# Antibody replacements against a Duganella HPt domain-containing protein

The target is an HPt domain-containing protein from unclassified Duganella.

Target sequence: MATPVDPAFHDRLQVLRDKYAASVPERMAAIRDALVLCQGSLIPSHIEQLHHALHSVAGSAGSFGLAPLGDEARRIEQMVRGVLEAGAPWFGIEAAIHTLLQWADKDFGAGKIAAHD

Starting antibody Fv, numbered sequentially along each chain: VH: EVQLQESGPSLVKPSQTLSLTCSVTGDSITRGYWSWIRKFPGNKLEYMGYISYSGSTNYHPSLKSRISITRDTSKNQYYLQLNSVTTEDTATYYCARYPFAYWGQGTSVTVSS VL: DIVLTQSPATLSVTPGDSVSLSCRASQSVSSSLHWYQQKSHESPRLLIKYASTRESGIPSRFSGSGSGTDFTLSINSVETEDFGMYFCQQIFTEPFTFGGGTKLEIK

Co-folded model of the target and the binder:
């Protein structure tokens, strides 16, 4: 069905954004699980799984109105890529992820990651 | 830019140990993951294993009983030792850094009586 | 170990032809698959990383597609410098296995 009425189009966009926001806990769980793999053994395949989980959020969150979440995921993703591609130290990545996870959990209790907070 | 260069003997006798050196410039081997890969006659590539930034190793299961990868961080070099070689170990040996955008030029090793 | 099967083993073409090379994995490797070119007496050259991302400096006639178990390297309008061996490699899990290769040769 085409979008013949502006109000109906706005409602459909909001439904998509709400769906994405509802998926954030699952996306954070994927990042947490991949971090646990790295903590058990810091090998390239585990680090790649962490990279993929961060990349997924970095590539999508901004499109659904959660740019701060996407931007922070992108920042951490670049740190992880540095470990894989440039041999950058792992130092600081766990703390950054724990901060991201705490922030997302706090904000998704209220159903949003605020762009203005 | 990272550069890798293999060195070592071109001829090894069966039952002996093959020992190769990878000399690295442009970055420290205390960063990243540093691999050995070989290409057999007939153009088949085999990933052999790596030594990590911390000195930990991971080996292809088929080679685990015969392979050792070690390093000397003061020389910025890492090494391959392959024990009990046979003619089937005849190959070109490459050093490479994960995720394999950077390779050495390769060194040809023949195992022959 | 994850086995990568490349087909065809040899592909004979005339410059200007467009070709597709196949790589099939014995289990899913997600998008963690790289493509390499290797010419005689040279080291492998990374062409495509993570199934579809061209490495810097690689001509746009090279492209990659696929995920899971089925992957394709495409070369639009083959040039004379493109002849040589092509390998796929999975970096999903250790050991990081290679395919058996496809030889691209002049018809």
């Amino acid at each position: 069905m085409a979008t013949p009425v502006d109000p109906a189009f706005h409602d459909r966009l909001q439904v998509l954004r709400d769906k994405y926001a509802a998926s954030v806990p699952e996306r954070m769980a994927a990042i947490r699980d991949a971090l646990v793999l790295c903590q058990g053994s810091l090998i390239p395949s585990h680090i790649e799984q962490l990279h993929h989980a961060l990349h997924s959020v970095a590539g999508s969150a901004g499109s659904f109105g959660l740019a701060p979440l996407g931007d922070e995921a992108r920042r951490i993703e670049q740190m992880v890529r540095g470990v894989l591609e440039a041999g950058a130290p792992w130092f600081g990545i766990e703390a950054a992820i724990h901060t991201l996870l705490q922030w997302a959990d706090k904000d998704f209790g209220a159903g949003k990651i605020a762009a203005h907070d | 830019e990272v550069q890798l260069q293999e060195s070592g003997p071109s001829l090894v006798k069966p039952s002996q140990t093959l020992s190769l050196t990878c000399s690295v410039t442009g970055d420290s081997i205390t960063r990243g993951y540093w691999s050995w890969i070989r290409k057999f006659p007939g153009n088949k590539l085999e990933y052999m294993g790596y030594i990590s930034y911390s000195g930990s190793t991971n080996y292809h299961p088929s080679l685990k009983s015969r392979i050792s990868i070690t390093r000397d961080t003061s020389k910025n070099q890492y090494y391959l030792q392959l024990n009990s070689v046979t003619t089937e170990d005849t190959a070109t040996y490459y050093c490479a850094r994960y995720p394999f955008a950077y390779w050495g030029q390769g060194t040809s090793v023949t195992v022959s009586s | 170990d994850i086995v990568l099967t490349q087909s065809p083993a040899t592909l004979s073409v005339t410059p200007g032809d467009s070709v597709s090379l196949s790589c099939r994995a014995s289990q899913s490797v997600s998008s963690s698959l790289h493509w390499y070119q290797q010419k005689s007496h040279e080291s492998p050259r990374l062409l495509i990383k993570y199934a579809s991302t061209r490495e810097s400096g690689i001509p746009s006639r090279f492209s990659g597609s696929g995920s899971g178990t089925d992957f394709t390297l495409s070369i639009n309008s083959v040039e004379t410098e493109d002849f040589g061996m092509y390998f796929c490699q999975q970096i999903f899990t250790e050991p990081f296995t290679f395919g058996g290769g496809t030889k691209l040769e002049i018809k």

All structures and binding effects described here are computed predictions, and none has been measured in an experiment.

Trial 1. The starting design is the parent sequence, and the replacements are heavy Arg31Ser, heavy Tyr33Phe and light Glu94Asp. Heavy Arg31 rests against target Gly87. Heavy Tyr33 hydrogen-bonds to the backbone of target Leu42 and contacts Pro44 and Ile47, while light Glu94 touches target Ile43 and hydrogen-bonds to Ser45. In this variant, predicted recognition of the target is far poorer. No reliable binding pose emerges. Removing a hydroxyl and shortening two side chains may disturb several contacts at once.

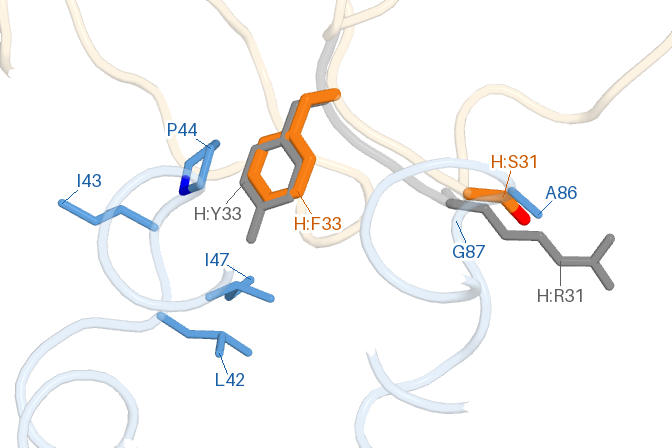
Heavy Tyr33Phe and Arg31Ser overlaid on the parent pose near target Leu42, Pro44, Ile47 and Gly87, with old side chains gray, new ones orange and target residues blue. These views use one predicted model apiece and draw its polar contacts as dashes; a bond that most other predictions lack is treated as absent in the text.

Trial 2. Heavy Asp27Glu and light Ile91Phe alter residues that only graze target Ala86 and Glu48, respectively. The pair appears, in the model, to impair binding severely. The variant cannot be placed with confidence. Such faint original contacts do not explain the loss, although phenylalanine may crowd its neighbors.

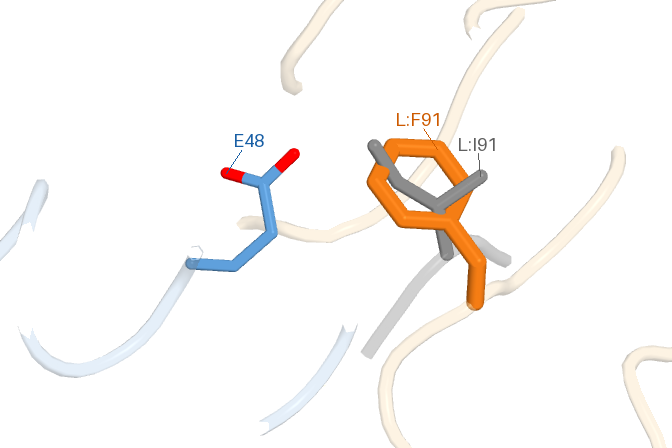
Light Ile91Phe overlaid on the parent pose beside target Glu48.

Trial 3. The replacements are heavy Gly32Glu, heavy Tyr53Glu and light Ile91Val. Heavy Tyr53, in CDR-H2, lies against target Leu42, while heavy Gly32 and light Ile91 brush target Gly87 and Glu48. Carrying these, the antibody is predicted to be a much weaker binder than the parent sequence. Its orientation on the target is uncertain. Two added carboxylates probably suit this partly nonpolar, partly acidic surface poorly.

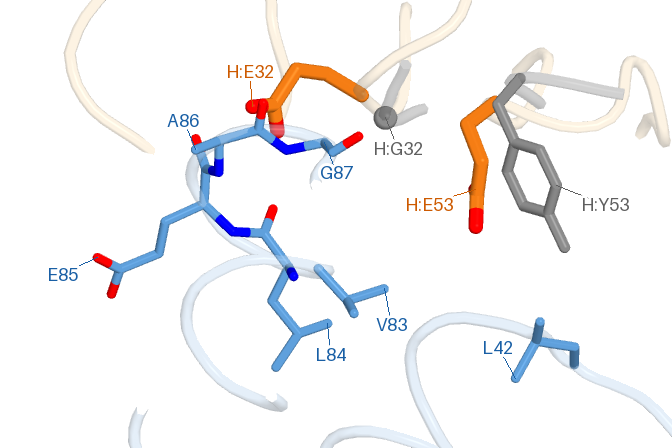
Heavy Gly32Glu and Tyr53Glu overlaid on the parent pose near target Leu42, Glu85 and Gly87.

Trial 4. Light Ser32His changes a residue with no consistent target contact, and light Glu94Tyr changes the CDR-L3 residue that hydrogen-bonds to both the backbone and side chain of target Ser45. If these are made, the antibody is expected to bind far worse. The model finds no dependable pose. A bulky phenol is unlikely to reproduce the hydrogen bonds of a carboxylate, though the histidine may also contribute.

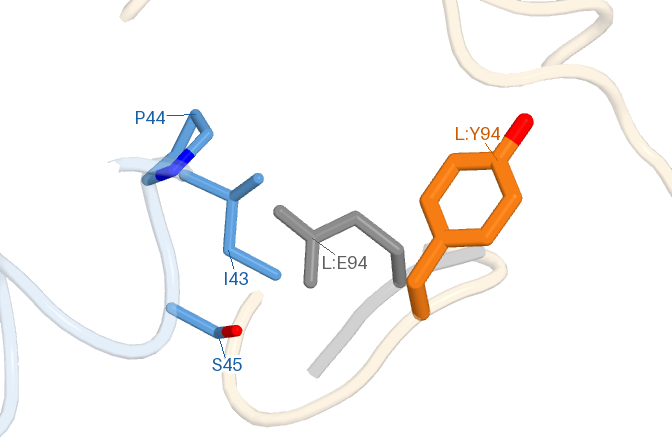
Light Glu94Tyr overlaid on the parent pose by target Ile43, Pro44 and Ser45.

Trial 5. Heavy Tyr50Asp acts alone on a CDR-H2 ring that sits against target Pro44. In this variant, computed recognition is much poorer. No convincing complex forms, and here one replacement is responsible. Aromatic faces pair well with proline rings, whereas aspartate is short and costly to remove from water, which probably accounts for the loss.

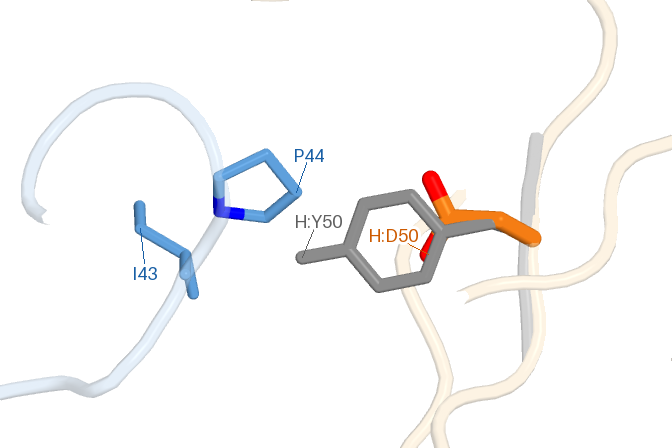
Heavy Tyr50Asp overlaid on the parent pose next to target Ile43 and Pro44.

Trial 6. The replacements are heavy Tyr33Lys, light Ile91Lys and light Phe96Leu. Heavy Tyr33 and light Phe96 both contact target Pro44, and light Ile91 skims target Glu48. Together they appear to impair predicted binding. The pose is again unresolved. Taking two aromatic rings away from that proline is a plausible cause, but the three effects cannot be separated.

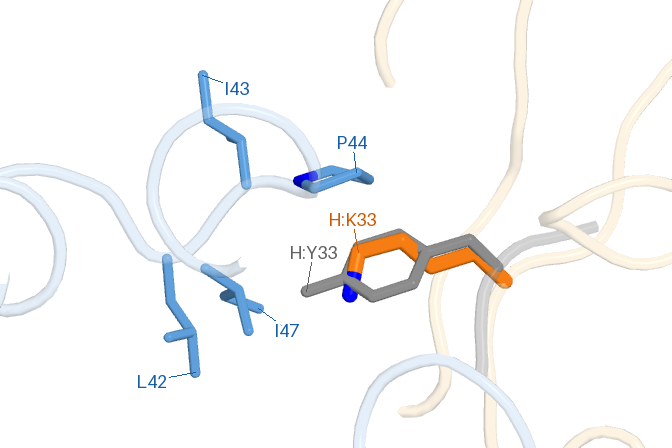
Heavy Tyr33Lys overlaid on the parent pose near target Leu42, Pro44 and Ile47.

Trial 7. Light Phe92Leu and Glu94Met both fall in CDR-L3, where the phenylalanine grazes target Ser45 and the glutamate hydrogen-bonds to it. Carrying both, the antibody is probably a far weaker binder, according to the model. It has no well-defined placement. Methionine offers length without a carboxylate, so lost hydrogen bonds are a reasonable suspect.

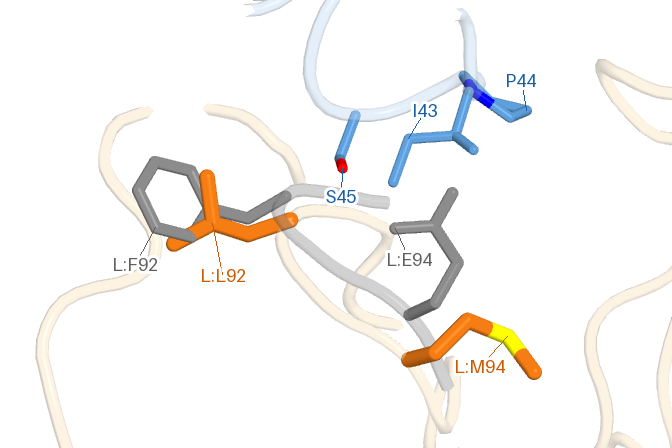
Light Glu94Met and Phe92Leu overlaid on the parent pose by target Ile43, Pro44 and Ser45.

Trial 8. Heavy Arg31Ser and Gly32Ser change adjacent CDR-H1 residues, the first resting on target Gly87 and the second just reaching it. If both are made, the antibody is predicted to bind much worse. No trustworthy pose results. Serine may be too short to stand in for arginine, or the loop may need glycine's backbone freedom.

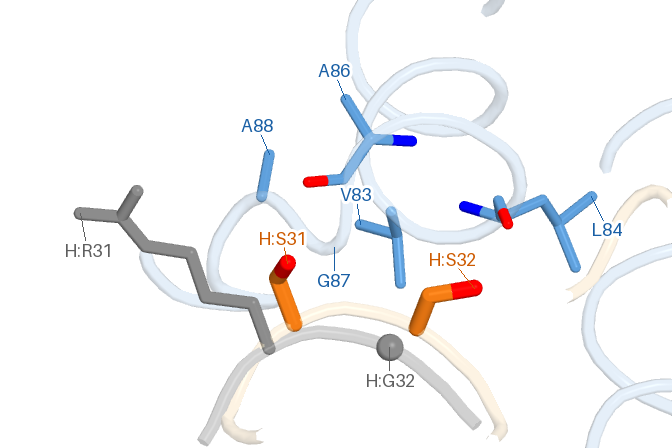
Heavy Arg31Ser and Gly32Ser overlaid on the parent pose near target Ala86, Gly87 and Ala88.

Trial 9. Heavy Tyr33Trp changes the CDR-H1 residue that contacts target Pro44 and Ile47 and hydrogen-bonds to the Leu42 backbone. In this variant, predicted recognition is far better. Tryptophan gives up the hydrogen bond, keeps both nonpolar contacts and also reaches target Val83. Its broader ring probably covers this hydrophobic patch more fully, outweighing the lost bond. This variant becomes the parent sequence.

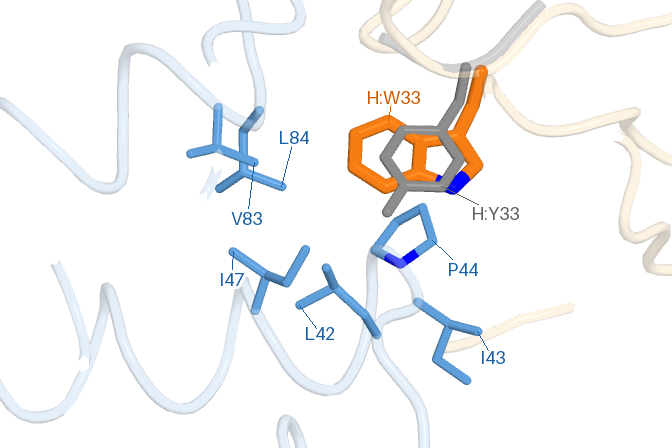
Heavy Tyr33Trp with target Leu42, Pro44, Ile47 and Val83.

Trial 10. Heavy Tyr98Asn changes a CDR-H3 ring lying against target Pro44 and Leu84, and light Ser30Leu changes a hydrogen-bond partner of target His52. The pair appears to impair modelled binding greatly. The asparagine only brushes the ring's former partners, while the leucine leans on the histidine. Elsewhere, heavy Arg31 loses target Gly87, and light Glu94 loses its bond to the target Ser45 backbone. The interface seems to loosen with too little gained in return.

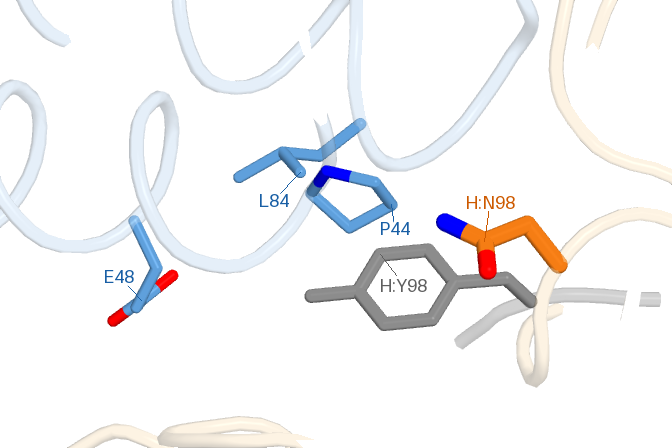
Heavy Tyr98Asn with target Pro44, Glu48 and Leu84.

Trial 11. Heavy Trp33Tyr, heavy Tyr50Leu and light Ser32Asn are combined. Both heavy-chain rings contact target Pro44, the tryptophan also covering Ile47 and Val83, while the serine has no regular partner. Carrying these, the antibody is expected to be a far weaker binder than the parent sequence. Its pose is undetermined. Undoing the gain of trial 9 probably contributes, and leucine may be a poor substitute for a flat ring.

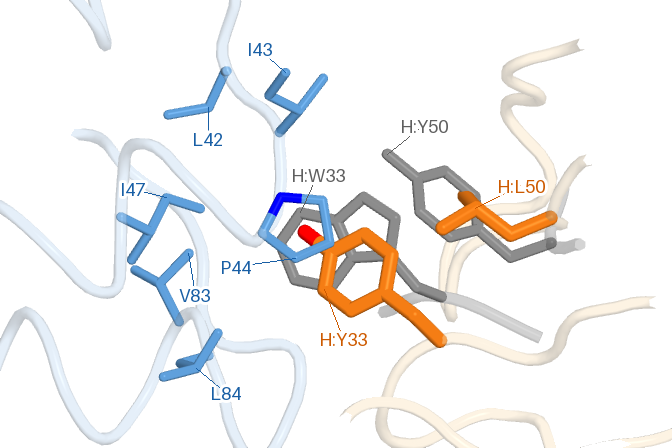
Heavy Trp33Tyr and Tyr50Leu with target Pro44, Ile47 and Val83.

Trial 12. The replacements are light Ser32Tyr, Tyr50Asn and Phe92Tyr. Light Tyr50, in CDR-L2, touches and hydrogen-bonds to target Glu48, light Phe92 grazes target Ser45, and light Ser32 makes no lasting contact. If these are made, the antibody is predicted to bind far worse. Light Tyr32 now contacts target Glu48 and His52 and bonds to the Glu48 backbone, and light Tyr92 still only grazes Ser45. Light Asn50 loses touch with the target, a loss that the new contacts may fail to offset.

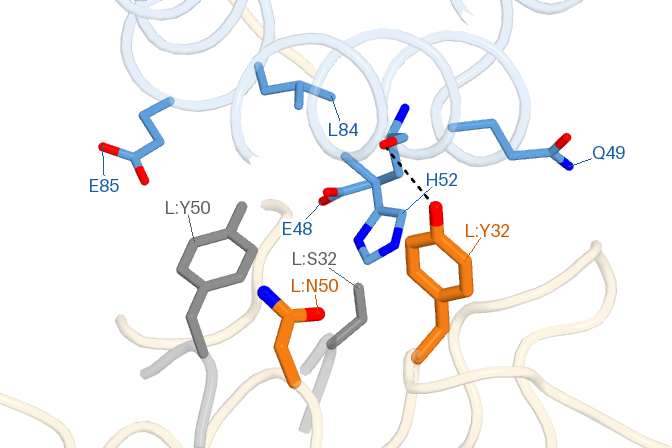
Light Ser32Tyr and Tyr50Asn with target Glu48, His52 and Glu85.

Trial 13. Heavy Tyr98Asn and light Ser30Leu return, joined by light Tyr50Arg. The original residues contact target Pro44 and Leu84, His52, and Glu48, respectively. In this variant, computed recognition is better. Light Arg50 forms salt bridges with target Glu48 and Glu85 and lies against His51. Heavy Asn98 makes only faint contacts, and light Leu30 rests on target His52. Light Ser32 and Ile91 now meet target Glu48, and light Phe92 meets Gln49. Only the arginine distinguishes this variant from trial 10, so it earns the credit, probably by pairing its positive charge with both glutamates. All three replacements enter the parent sequence.

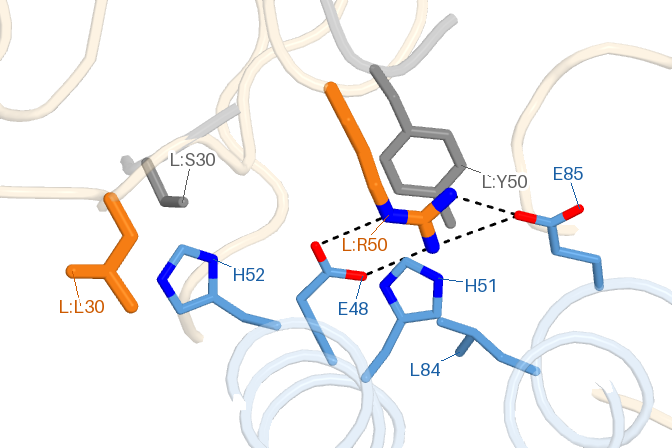
Light Tyr50Arg and Ser30Leu with target Glu48, His51, His52 and Glu85.

Trial 14. Heavy Pro99Ser changes a residue resting on target Glu85, and light Thr93Lys changes one that skims target Ser45. The pair appears to improve predicted binding. Both new residues keep the old contacts, and light Arg50 loses its packing against target Glu48 while retaining the salt bridge. The contacts do not explain the gain, and neither replacement can be credited alone. Both join the parent sequence.

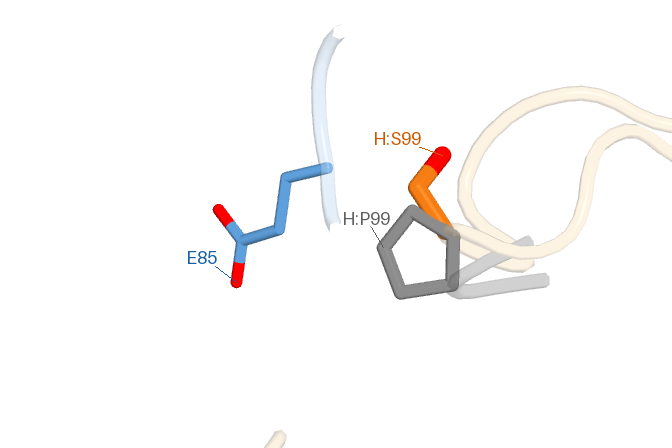
Heavy Pro99Ser beside target Glu85.

Trial 15. Heavy Arg97Ala shortens a CDR-H3 residue that hydrogen-bonds to the backbone of target Glu85. Carrying it, the antibody is predicted to bind about as well as the parent sequence. Alanine makes no steady contact, which suggests that this bond adds little. The parent sequence keeps its arginine.

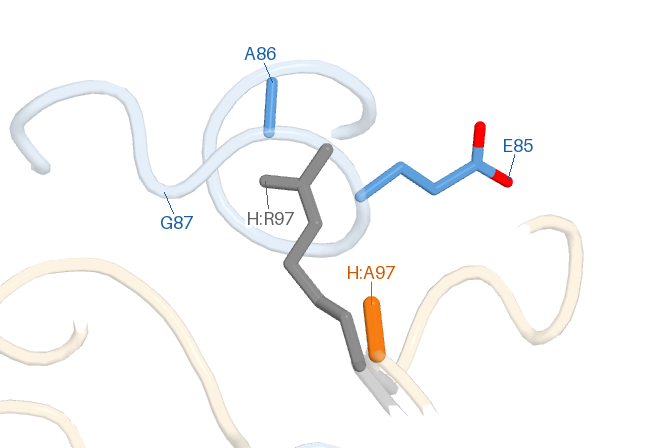
Heavy Arg97Ala near target Glu85, Ala86 and Gly87.

Trial 16. Light Arg50Tyr changes the residue that bridges target Glu48 and Glu85 and touches His51. If it is made, the antibody is expected to bind far worse. Tyrosine touches and hydrogen-bonds to target Glu48 alone, and light Ser32 loses its own bond to that glutamate. A neutral ring apparently cannot replace the charge pairing, in agreement with trial 13.

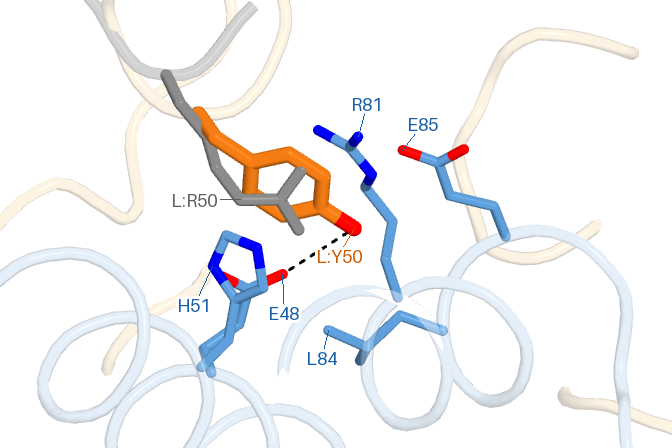
Light Arg50Tyr with target Glu48, His51 and Glu85.

The best design is the trial 14 variant, which carries heavy Tyr33Trp, Tyr98Asn and Pro99Ser with light Ser30Leu, Tyr50Arg and Thr93Lys. Its interface is modelled confidently, and its predicted binding is far better than that of the starting design.

Final sequence: VH: EVQLQESGPSLVKPSQTLSLTCSVTGDSITRGWWSWIRKFPGNKLEYMGYISYSGSTNYHPSLKSRISITRDTSKNQYYLQLNSVTTEDTATYYCARNSFAYWGQGTSVTVSS VL: DIVLTQSPATLSVTPGDSVSLSCRASQSVLSSLHWYQQKSHESPRLLIKRASTRESGIPSRFSGSGSGTDFTLSINSVETEDFGMYFCQQIFKEPFTFGGGTKLEIK

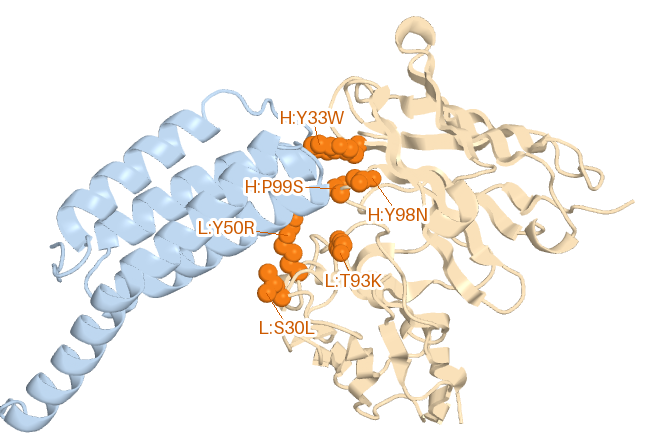
The whole final complex, with the target pale blue, the antibody pale orange and side chains that differ from the start as orange spheres.

Against this target, the predictions favor aromatic rings over the nonpolar patch and positive charge at the glutamates. Heavy Trp33 covers target Pro44, Ile47 and Val83, with heavy Tyr50 and light Phe96 also against the proline. Light Arg50 pairs with target Glu48 and Glu85, and light Lys49 in the framework adds a salt bridge to Glu85. Light Glu94, bonded to target Ser45, and heavy Arg31, against Gly87, seem worth keeping, although neither is replaced on its own. The side chain of heavy Arg97 looks dispensable. The predictions argue against aspartate at heavy position 50 and tyrosine in place of light Arg50, and more tentatively against any loss of aromatic surface around target Pro44.